Scientist: The target is a bacterial response regulator, with this sequence: MSKILIIEDERDIEELLRFFLEDSGYEVAVARDGLEGITAFQKDRYDLILLDIMLPKIDGFAVCELIRKESNIPVIMTGKKERMKSGCWPAI
The starting nanobody, numbered sequentially along its chain, is the first parent sequence: EVQLQASGGGLVQAGGSLRLSCAASRSISSTSTMGWYRQAPGKQRELVASILSSGTLLYPDSVKGRFAISRDNAENTVYLQMNSLKPEDTAVYYCNTIVSIGEEFWGQGTQVTVSS

In silico complex, binder last:
Amino acid sequence: MSKILIIEDERDIEELLRFFLEDSGYEVAVARDGLEGITAFQKDRYDLILLDIMLPKIDGFAVCELIRKESNIPVIMTGKKERMKSGCWPAI
Amino acid sequence: EVQLQASGGGLVQAGGSLRLSCAASRSISSTSTMGWYRQAPGKQRELVASILSSGTLLYPDSVKGRFAISRDNAENTVYLQMNSLKPEDTAVYYCNTIVSIGEEFWGQGTQVTVSS
């Protein structure tokens, strides 16, 4: 079963994403700020990361940069379009 | 549960240095993220340094090159070396650890006052 990490501080958005992903058969973990997200990423293996840009502590761009130092797993950034500068793909 | 105790604050002149310590009540996992934060009166608490389980160090631009975070796993202690201190660094400094999702623990603060 594919495991997805959602890094999102807004409860309503997180609950919607979790609902659709779990209904589609994915295992989901949720972190609510950038440092919690990086800690989770470094503790476990994930197949996909959904990453919000506007996060407490460190923002989504900083999180994406940190992930890319160690991994090429797919990262989809949510809430704002961004160029594929660090290998993170903007969501529509 | 992890209990954290921050110490080492005090009064220092601008341009001076201080070293803060954050002692943990027990061993903290090597996969934990450790951090230092500060809060000045009337302002929001802000991150000033973090050390990830990978060893990666993070600093905001306001303190980069002046502050250094380190950890000593044998002593269960995290340090913040603060150099070239400025009056705007005056704040209560807090340490914390993120052990995993939903497991974040904070220490009590230590006051740092930088006089001009």
């Amino acid at each position: 079963m594919s495991k997805i990490l959602i890094i999102e501080d807004e409860r309503d958005i997180e609950e919607l994403l979790r609902f659709f992903l779990e209904d589609s058969g994915y295992e989901v973990a949720v972190a609510r700020d950038g440092l919690e997200g990086i800690t989770a990423f470094q503790k476990d293996r994930y197949d996909l990361i959904l990453l919000d840009i506007m996060l407490p502590k460190i923002d989504g761009f900083a999180v994406c940069e940190l992930i890319r130092k160690e991994s090429n797993i797919p990262v989809i950034m949510t809430g704002k379009k961004e160029r594929m500068k660090s290998g993170c793909w903007p969501a529509i | 549960e992890v209990q954290l105790q921050a110490s080492g604050g005090g009064l220092v002149q601008a341009g001076g240095s201080l070293r803060l310590s954050c002692a943990a009540s027990r061993s903290i996992s090597s996969t934990s993220t450790m951090g230092w934060y500060r809060q000045a009166p009337g302002k929001q608490r802000e991150l000033v340094a973090s050390i990830l389980s990978s060893g990666t160090l993070l600093y905001p631009d306001s303190v980069k090159g002046r502050f250094a975070i380190s950890r000593d796993n044998a002593e269960n202690t995290v340090y913040l070396q603060m150099n070239s201190l400025k009056p705007e660094d005056t704040a209560v400094y807090y340490c914390n650890t993120i052990v995993s999702i939903g497991e974040e623990f904070w220490g009590q603060g230590t006051q740092v006052t930088v006089s001009s």
No laboratory measurements are used here: the structures, and every effect on binding, are computational predictions. The first design is N96D, in CDR3. What does N96 do before the change, and what follows from it?

Colleague: N96 makes only slight contact with the target's K57, a lysine in a loop. The change is predicted to be advantageous, so N96D enters the parent sequence. In the model, D96 forms a salt bridge with K57. The likely reason is charge: aspartate is negative and lysine positive, whereas asparagine is neutral.

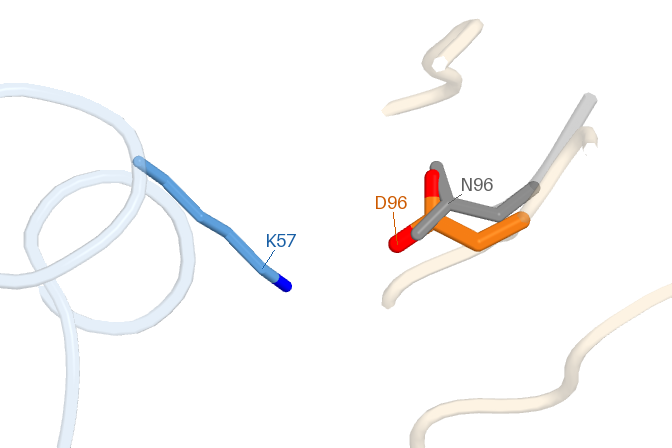
Close-up of N96D, with the old side chain in gray, the new one in orange and the target's K57 in blue. Here and below, any dashes link polar atoms that lie close in one sampled model; some don't hold up in repeat predictions, and the text doesn't count them.

Scientist: Next is S100D, also in CDR3. What is S100 touching?

Colleague: Very little: in the parent sequence it just reaches the target's E36. With aspartate there, the design scores below the parent in the predictions, and the parent stays as it is. D100 does rest against the target's K43, but the hydrogen bond from the backbone of the binder's V99 to that same lysine disappears. Perhaps the new contact doesn't make up for the lost one.

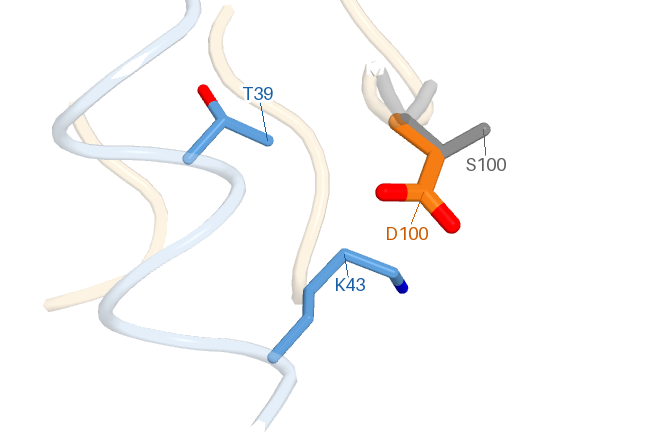
Close-up of S100D, with the target's T39 and K43 drawn.

Scientist: Now two changes together, T31L in CDR1 and V99E in CDR3. What do the old residues contribute?

Colleague: Both meet the target's K43, which sits on a helix. T31 hydrogen-bonds to it and lies against it, while V99 reaches it through a backbone hydrogen bond. The pair is predicted to be severely damaging, and neither change is kept. The model gives no reliable placement for this design, so there are no new contacts to read. Leucine's side chain cannot hydrogen-bond to a lysine, which may contribute, but the two changes came together and the blame can't be divided between them.

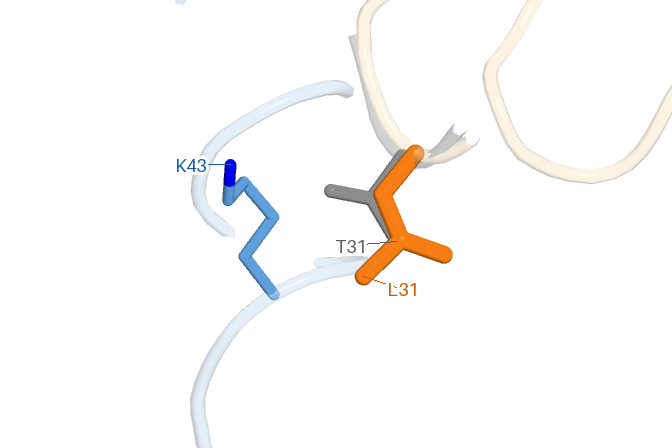
Close-up of T31L laid onto the earlier design's pose, with the target's K43 drawn.

Scientist: The next design is L52E, in CDR2. What surrounds L52?

Colleague: L52 sits against I38 and L66, two greasy residues on the target's helices. Predicted affinity falls sharply with glutamate, so leucine remains. No trustworthy pose comes out for the variant. A plausible reason is that a negative charge is poorly suited to a water-avoiding patch.

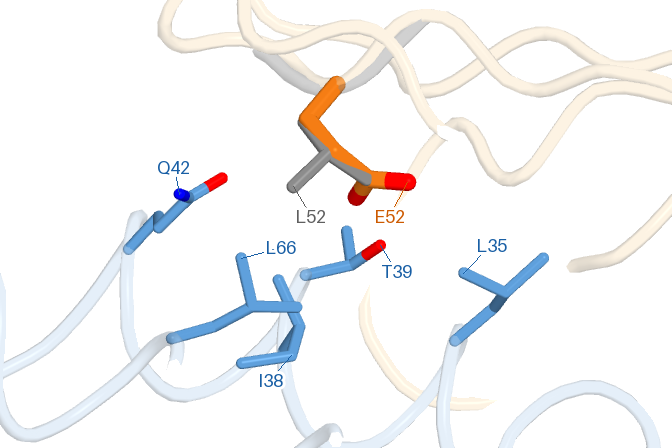
Close-up of L52E laid onto the earlier design's pose, with the target's L35, I38, T39, Q42 and L66 drawn.

Scientist: Back in CDR3, D96E keeps the negative charge but lengthens the side chain. How does it compare with D96 and its salt bridge to the target's K57?

Colleague: It scores below the parent sequence in the predictions, so D96 stays. E96 still forms the salt bridge with K57. The differences appear in CDR2: S53 trades its hydrogen bond to the target's Q42 for simple packing, and the backbone of S54 gains a hydrogen bond to Q42. Those shifts don't clearly explain the drop. What can be said is that charge alone isn't enough, and the extra length may be what counts against glutamate.

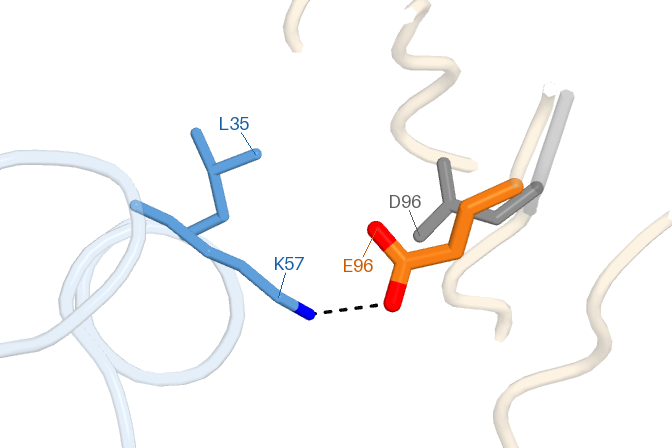
Close-up of D96E, with the target's L35 and K57 drawn.

Scientist: And T33D, in CDR1?

Colleague: T33 hydrogen-bonds to the target's T39, on a helix. Replacing it with aspartate is predicted to destabilize the complex badly, and the change is dropped. The modelling finds no dependable position for the variant. Threonine and aspartate are similar in size, so the added negative charge is the likelier problem.

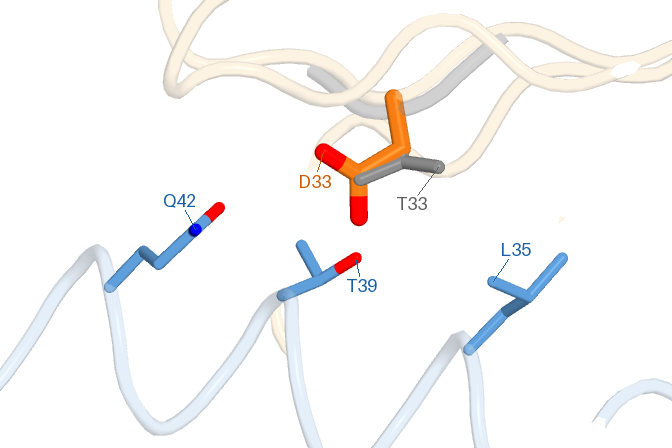
Close-up of T33D laid onto the earlier design's pose, with the target's L35, T39 and Q42 drawn.

Scientist: L52K returns to the CDR2 leucine that lies against the target's I38 and L66, this time with a positive charge. What do the predictions say?

Colleague: The design falls far below the parent sequence in predicted binding, and L52 is retained. Again there is no pose worth interpreting. Since glutamate and lysine carry opposite charges and both do very poorly here, the sign of the charge is probably not the issue; a charged group of either kind seems out of place beside I38 and L66.

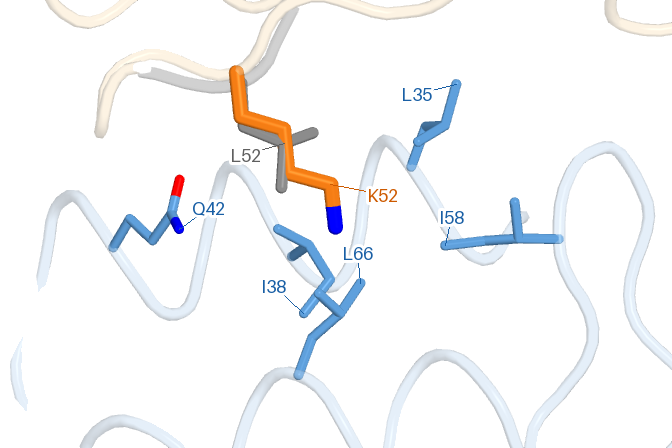
Close-up of L52K laid onto the earlier design's pose, with the target's L35, I38, Q42, I58 and L66 drawn.

Scientist: Then a pair in CDR2 that stays water-avoiding: L52V and L58F. What does L58 touch?

Colleague: L58 packs against the target's I58 and L66, so it shares L66 with L52. Together the two changes are predicted to be strongly damaging, and both leucines stay. The variant's pose is too uncertain to yield contacts. Valine is smaller than leucine and phenylalanine is larger and aromatic, so size or shape may matter as well as greasiness. Which of the two does the harm can't be told from this design.

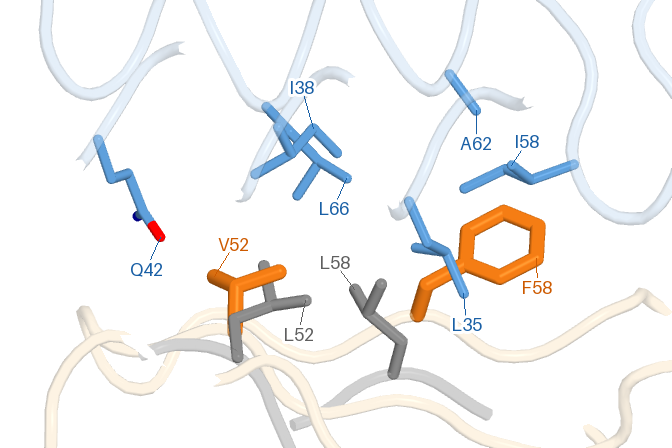
Close-up of L58F and L52V, with the target's L35, I38, Q42, I58, A62 and L66 drawn.

Scientist: What about S54L, at the edge of the same loop?

Colleague: S54 hydrogen-bonds to the target's Q42, a polar residue on a helix. Leucine there brings a large drop in predicted affinity, and the parent sequence is unchanged. L54 still lies against Q42, but without the hydrogen bond. A bulky, greasy side chain is probably a poor partner for a polar glutamine.

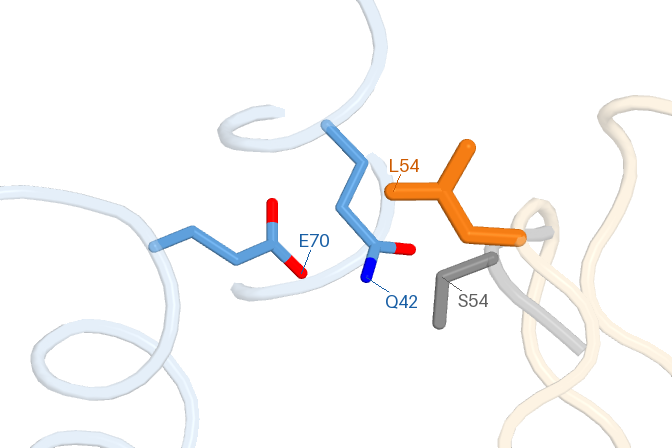
Close-up of S54L, with the target's Q42 and E70 drawn.

Scientist: The neighbouring residue is next: S53G. S53 also hydrogen-bonds to the target's Q42, and glycine has no side chain to do that. What happens?

Colleague: The design scores above its parent in the predictions, so G53 is carried forward along with D96. G53 makes only glancing contact with Q42. The contacts don't explain the gain, since a hydrogen bond is lost and nothing replaces it. All they show is that S53's bond to Q42 isn't essential in the model.

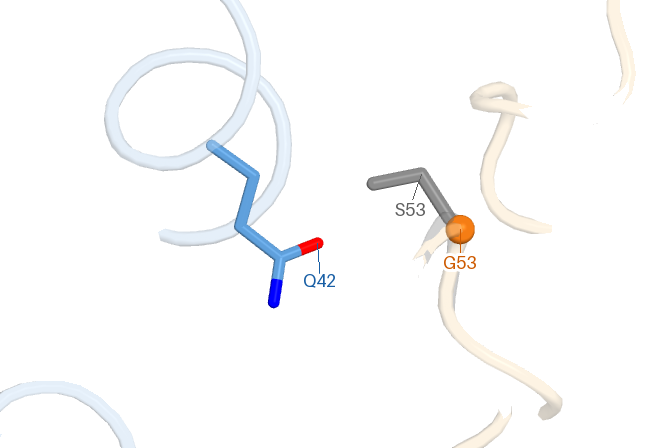
Close-up of S53G, with the target's Q42 drawn.

Scientist: L58E now puts a charge on the leucine that packs against the target's I58 and L66. How does it do?

Colleague: It is predicted to be highly damaging, and L58 is kept. The model can't place this variant with confidence. As a single change it does isolate the position: glutamate is a poor substitute for L58, probably because its charge doesn't suit greasy neighbours.

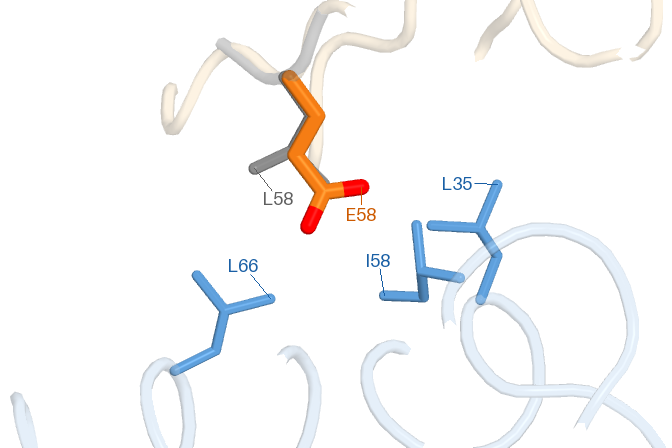
Close-up of L58E laid onto the earlier design's pose, with the target's L35, I58 and L66 drawn.

Scientist: And L52Y, which gives the residue facing the target's I38 and L66 a large aromatic side chain?

Colleague: Predicted affinity falls a long way, and the leucine stays in place. No reliable contacts are available for Y52. Tyrosine is uncharged, so charge can't be the reason this time. It is bulkier than leucine and carries a polar hydroxyl, and either feature could be unwelcome.

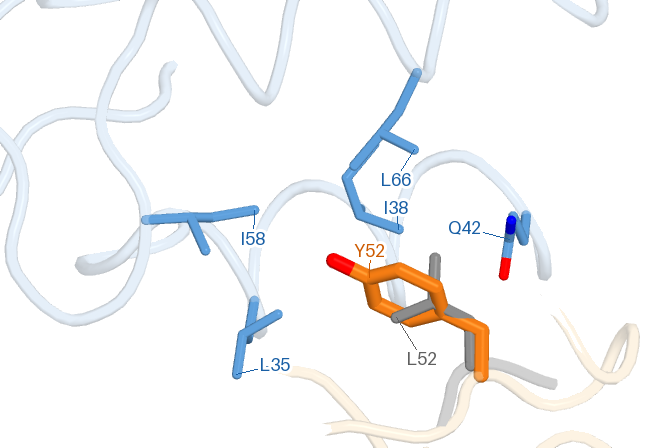
Close-up of L52Y laid onto the earlier design's pose, with the target's L35, I38, Q42, I58 and L66 drawn.

Scientist: Another pair: T31D in CDR1 and S54T in CDR2. What are T31 and S54 doing beforehand?

Colleague: T31 hydrogen-bonds to the target's K43, and S54 hydrogen-bonds to the target's Q42. The pair is predicted to stabilize the complex, and both changes join D96 and G53 in the parent sequence. D31 now packs on K43 and forms a salt bridge with it, while T54 lies against Q42 without the hydrogen bond. Opposite charges at K43 are a plausible source of the benefit, but no design tests either change alone, so the credit remains shared.

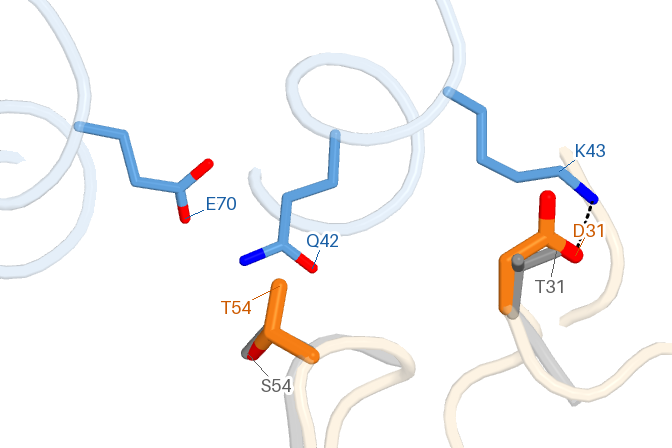
Close-up of T31D and S54T, with the target's Q42, K43 and E70 drawn.

Scientist: G53S puts the original serine back, now beside T54. G53 barely meets the target's Q42, so does serine help in this setting?

Colleague: No, it scores far below the parent sequence in the predictions, and G53 stays. S53 does recover its hydrogen bond to Q42, so the contacts again point the other way and leave the result unexplained. Still, glycine is preferred over serine in both comparisons, made in slightly different backgrounds.

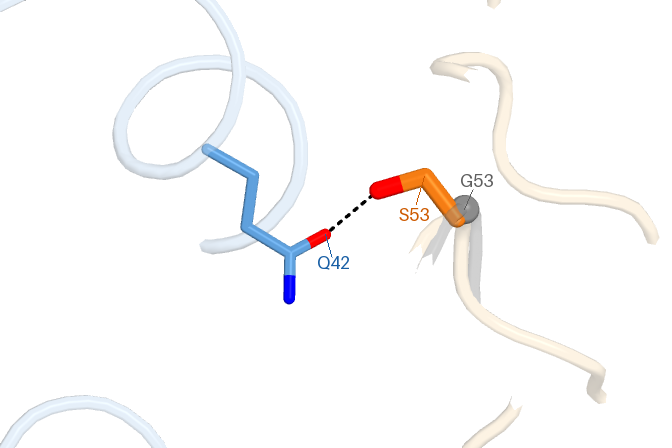
Close-up of G53S, with the target's Q42 drawn.

Scientist: G102A adds just a methyl group in CDR3. What is G102's role?

Colleague: Its backbone hydrogen-bonds to the target's E36, on a helix. Alanine is predicted to be very damaging here, and the glycine is retained. The backbone hydrogen bond to E36 survives in the model, so its loss can't be the cause. One possibility is that even a small side chain is too much at this position.

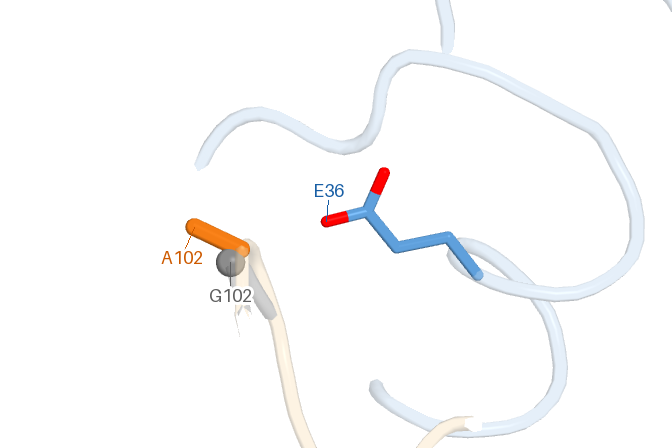
Close-up of G102A, with the target's E36 drawn.

Scientist: S50T is a similarly small enlargement in CDR2. What does S50 contact?

Colleague: It packs against the target's L35. The change is predicted to be tolerated, scoring about level with the parent sequence, which therefore keeps S50. T50 also packs on L35, though the hydrogen bond from the binder's Y37 to the target's K57 is lost. Serine and threonine are both small and carry a hydroxyl, which may be why they are nearly interchangeable.

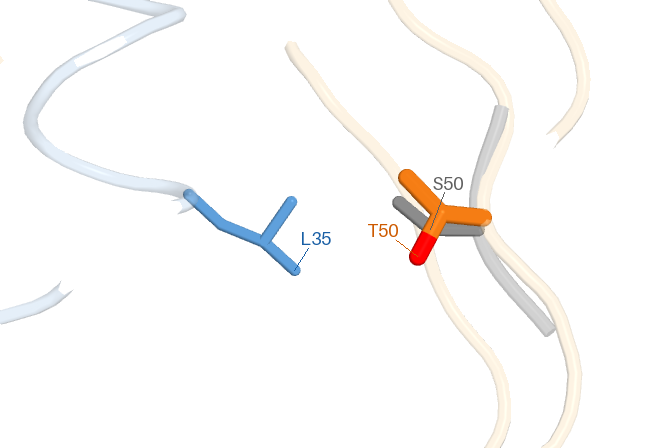
Close-up of S50T, with the target's L35 drawn.

Scientist: Next come T33Q in CDR1 and T54P in CDR2, together. T33 hydrogen-bonds to the target's T39, and T54 packs on the target's Q42. What is the result?

Colleague: The pair is predicted to destabilize the complex severely, and neither change is adopted. Q33 only grazes the target's L35 and T39, while P54 still packs on Q42. Elsewhere, S32 gains a hydrogen bond to K43 and I101 packs on E36, but Y37 loses its hydrogen bond to K57 and D96 loses its salt bridge there. Those losses around K57 may account for much of the drop, though the contacts can't assign it to either change.

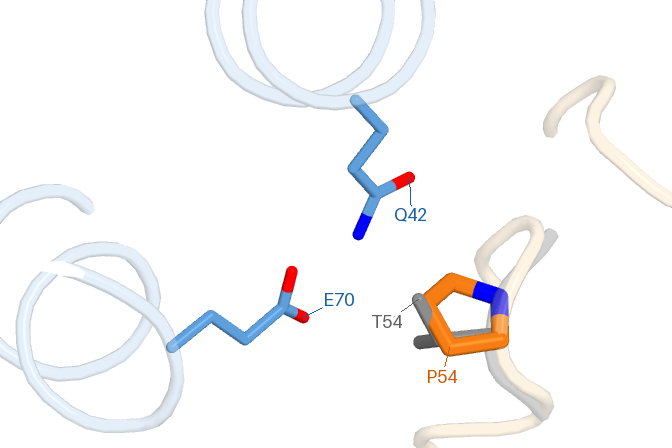
Close-up of T54P, with the target's Q42 and E70 drawn.

Scientist: So which sequence comes out on top?

Colleague: The best is the parent sequence as it now stands, carrying N96D, S53G, T31D and S54T. It is predicted to bind far better than the starting nanobody: EVQLQASGGGLVQAGGSLRLSCAASRSISSDSTMGWYRQAPGKQRELVASILGTGTLLYPDSVKGRFAISRDNAENTVYLQMNSLKPEDTAVYYCDTIVSIGEEFWGQGTQVTVSS

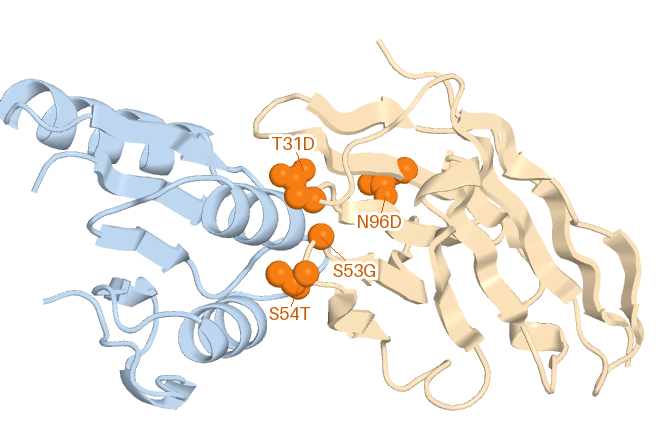
The whole final complex, with the target in pale blue, the binder in pale orange and the side chains that differ from the start shown as orange spheres.

Scientist: What does this target want from a binder, then?

Colleague: The predictions favor a greasy centre with well-placed charges around it. At the centre, L52 packs on the target's I38 and L66, and L58 on its I58 and L66. Keep both as leucine. Glutamate fails badly at either position, lysine and tyrosine fail at 52, and the valine and phenylalanine pair fails too, though that one can't be split.

Around the centre, the target's lysines favor negative partners. At 96, aspartate beats both asparagine and the longer glutamate in reaching K57. At 31, aspartate pairs with K43, but its benefit is shared with S54T. A negative charge isn't welcome everywhere, though: S100D loses ground, and T33D loses a great deal. T33 is best left to hydrogen-bond to T39.

Beside Q42, glycine is favored at 53 for reasons the contacts don't show. At 54, a small polar residue looks suitable and leucine does not; the evidence on proline is tangled up with T33Q. Keep G102 as glycine, since even alanine is costly, while position 50 accepts serine or threonine.

I98 and I101 in CDR3 also pack on the target, and E104 forms a salt bridge with K57, but none of these is varied, so their importance is only inferred from the model. The broader lesson is that counting contacts isn't enough: S53 makes a hydrogen bond that G53 lacks, yet the predictions prefer the glycine.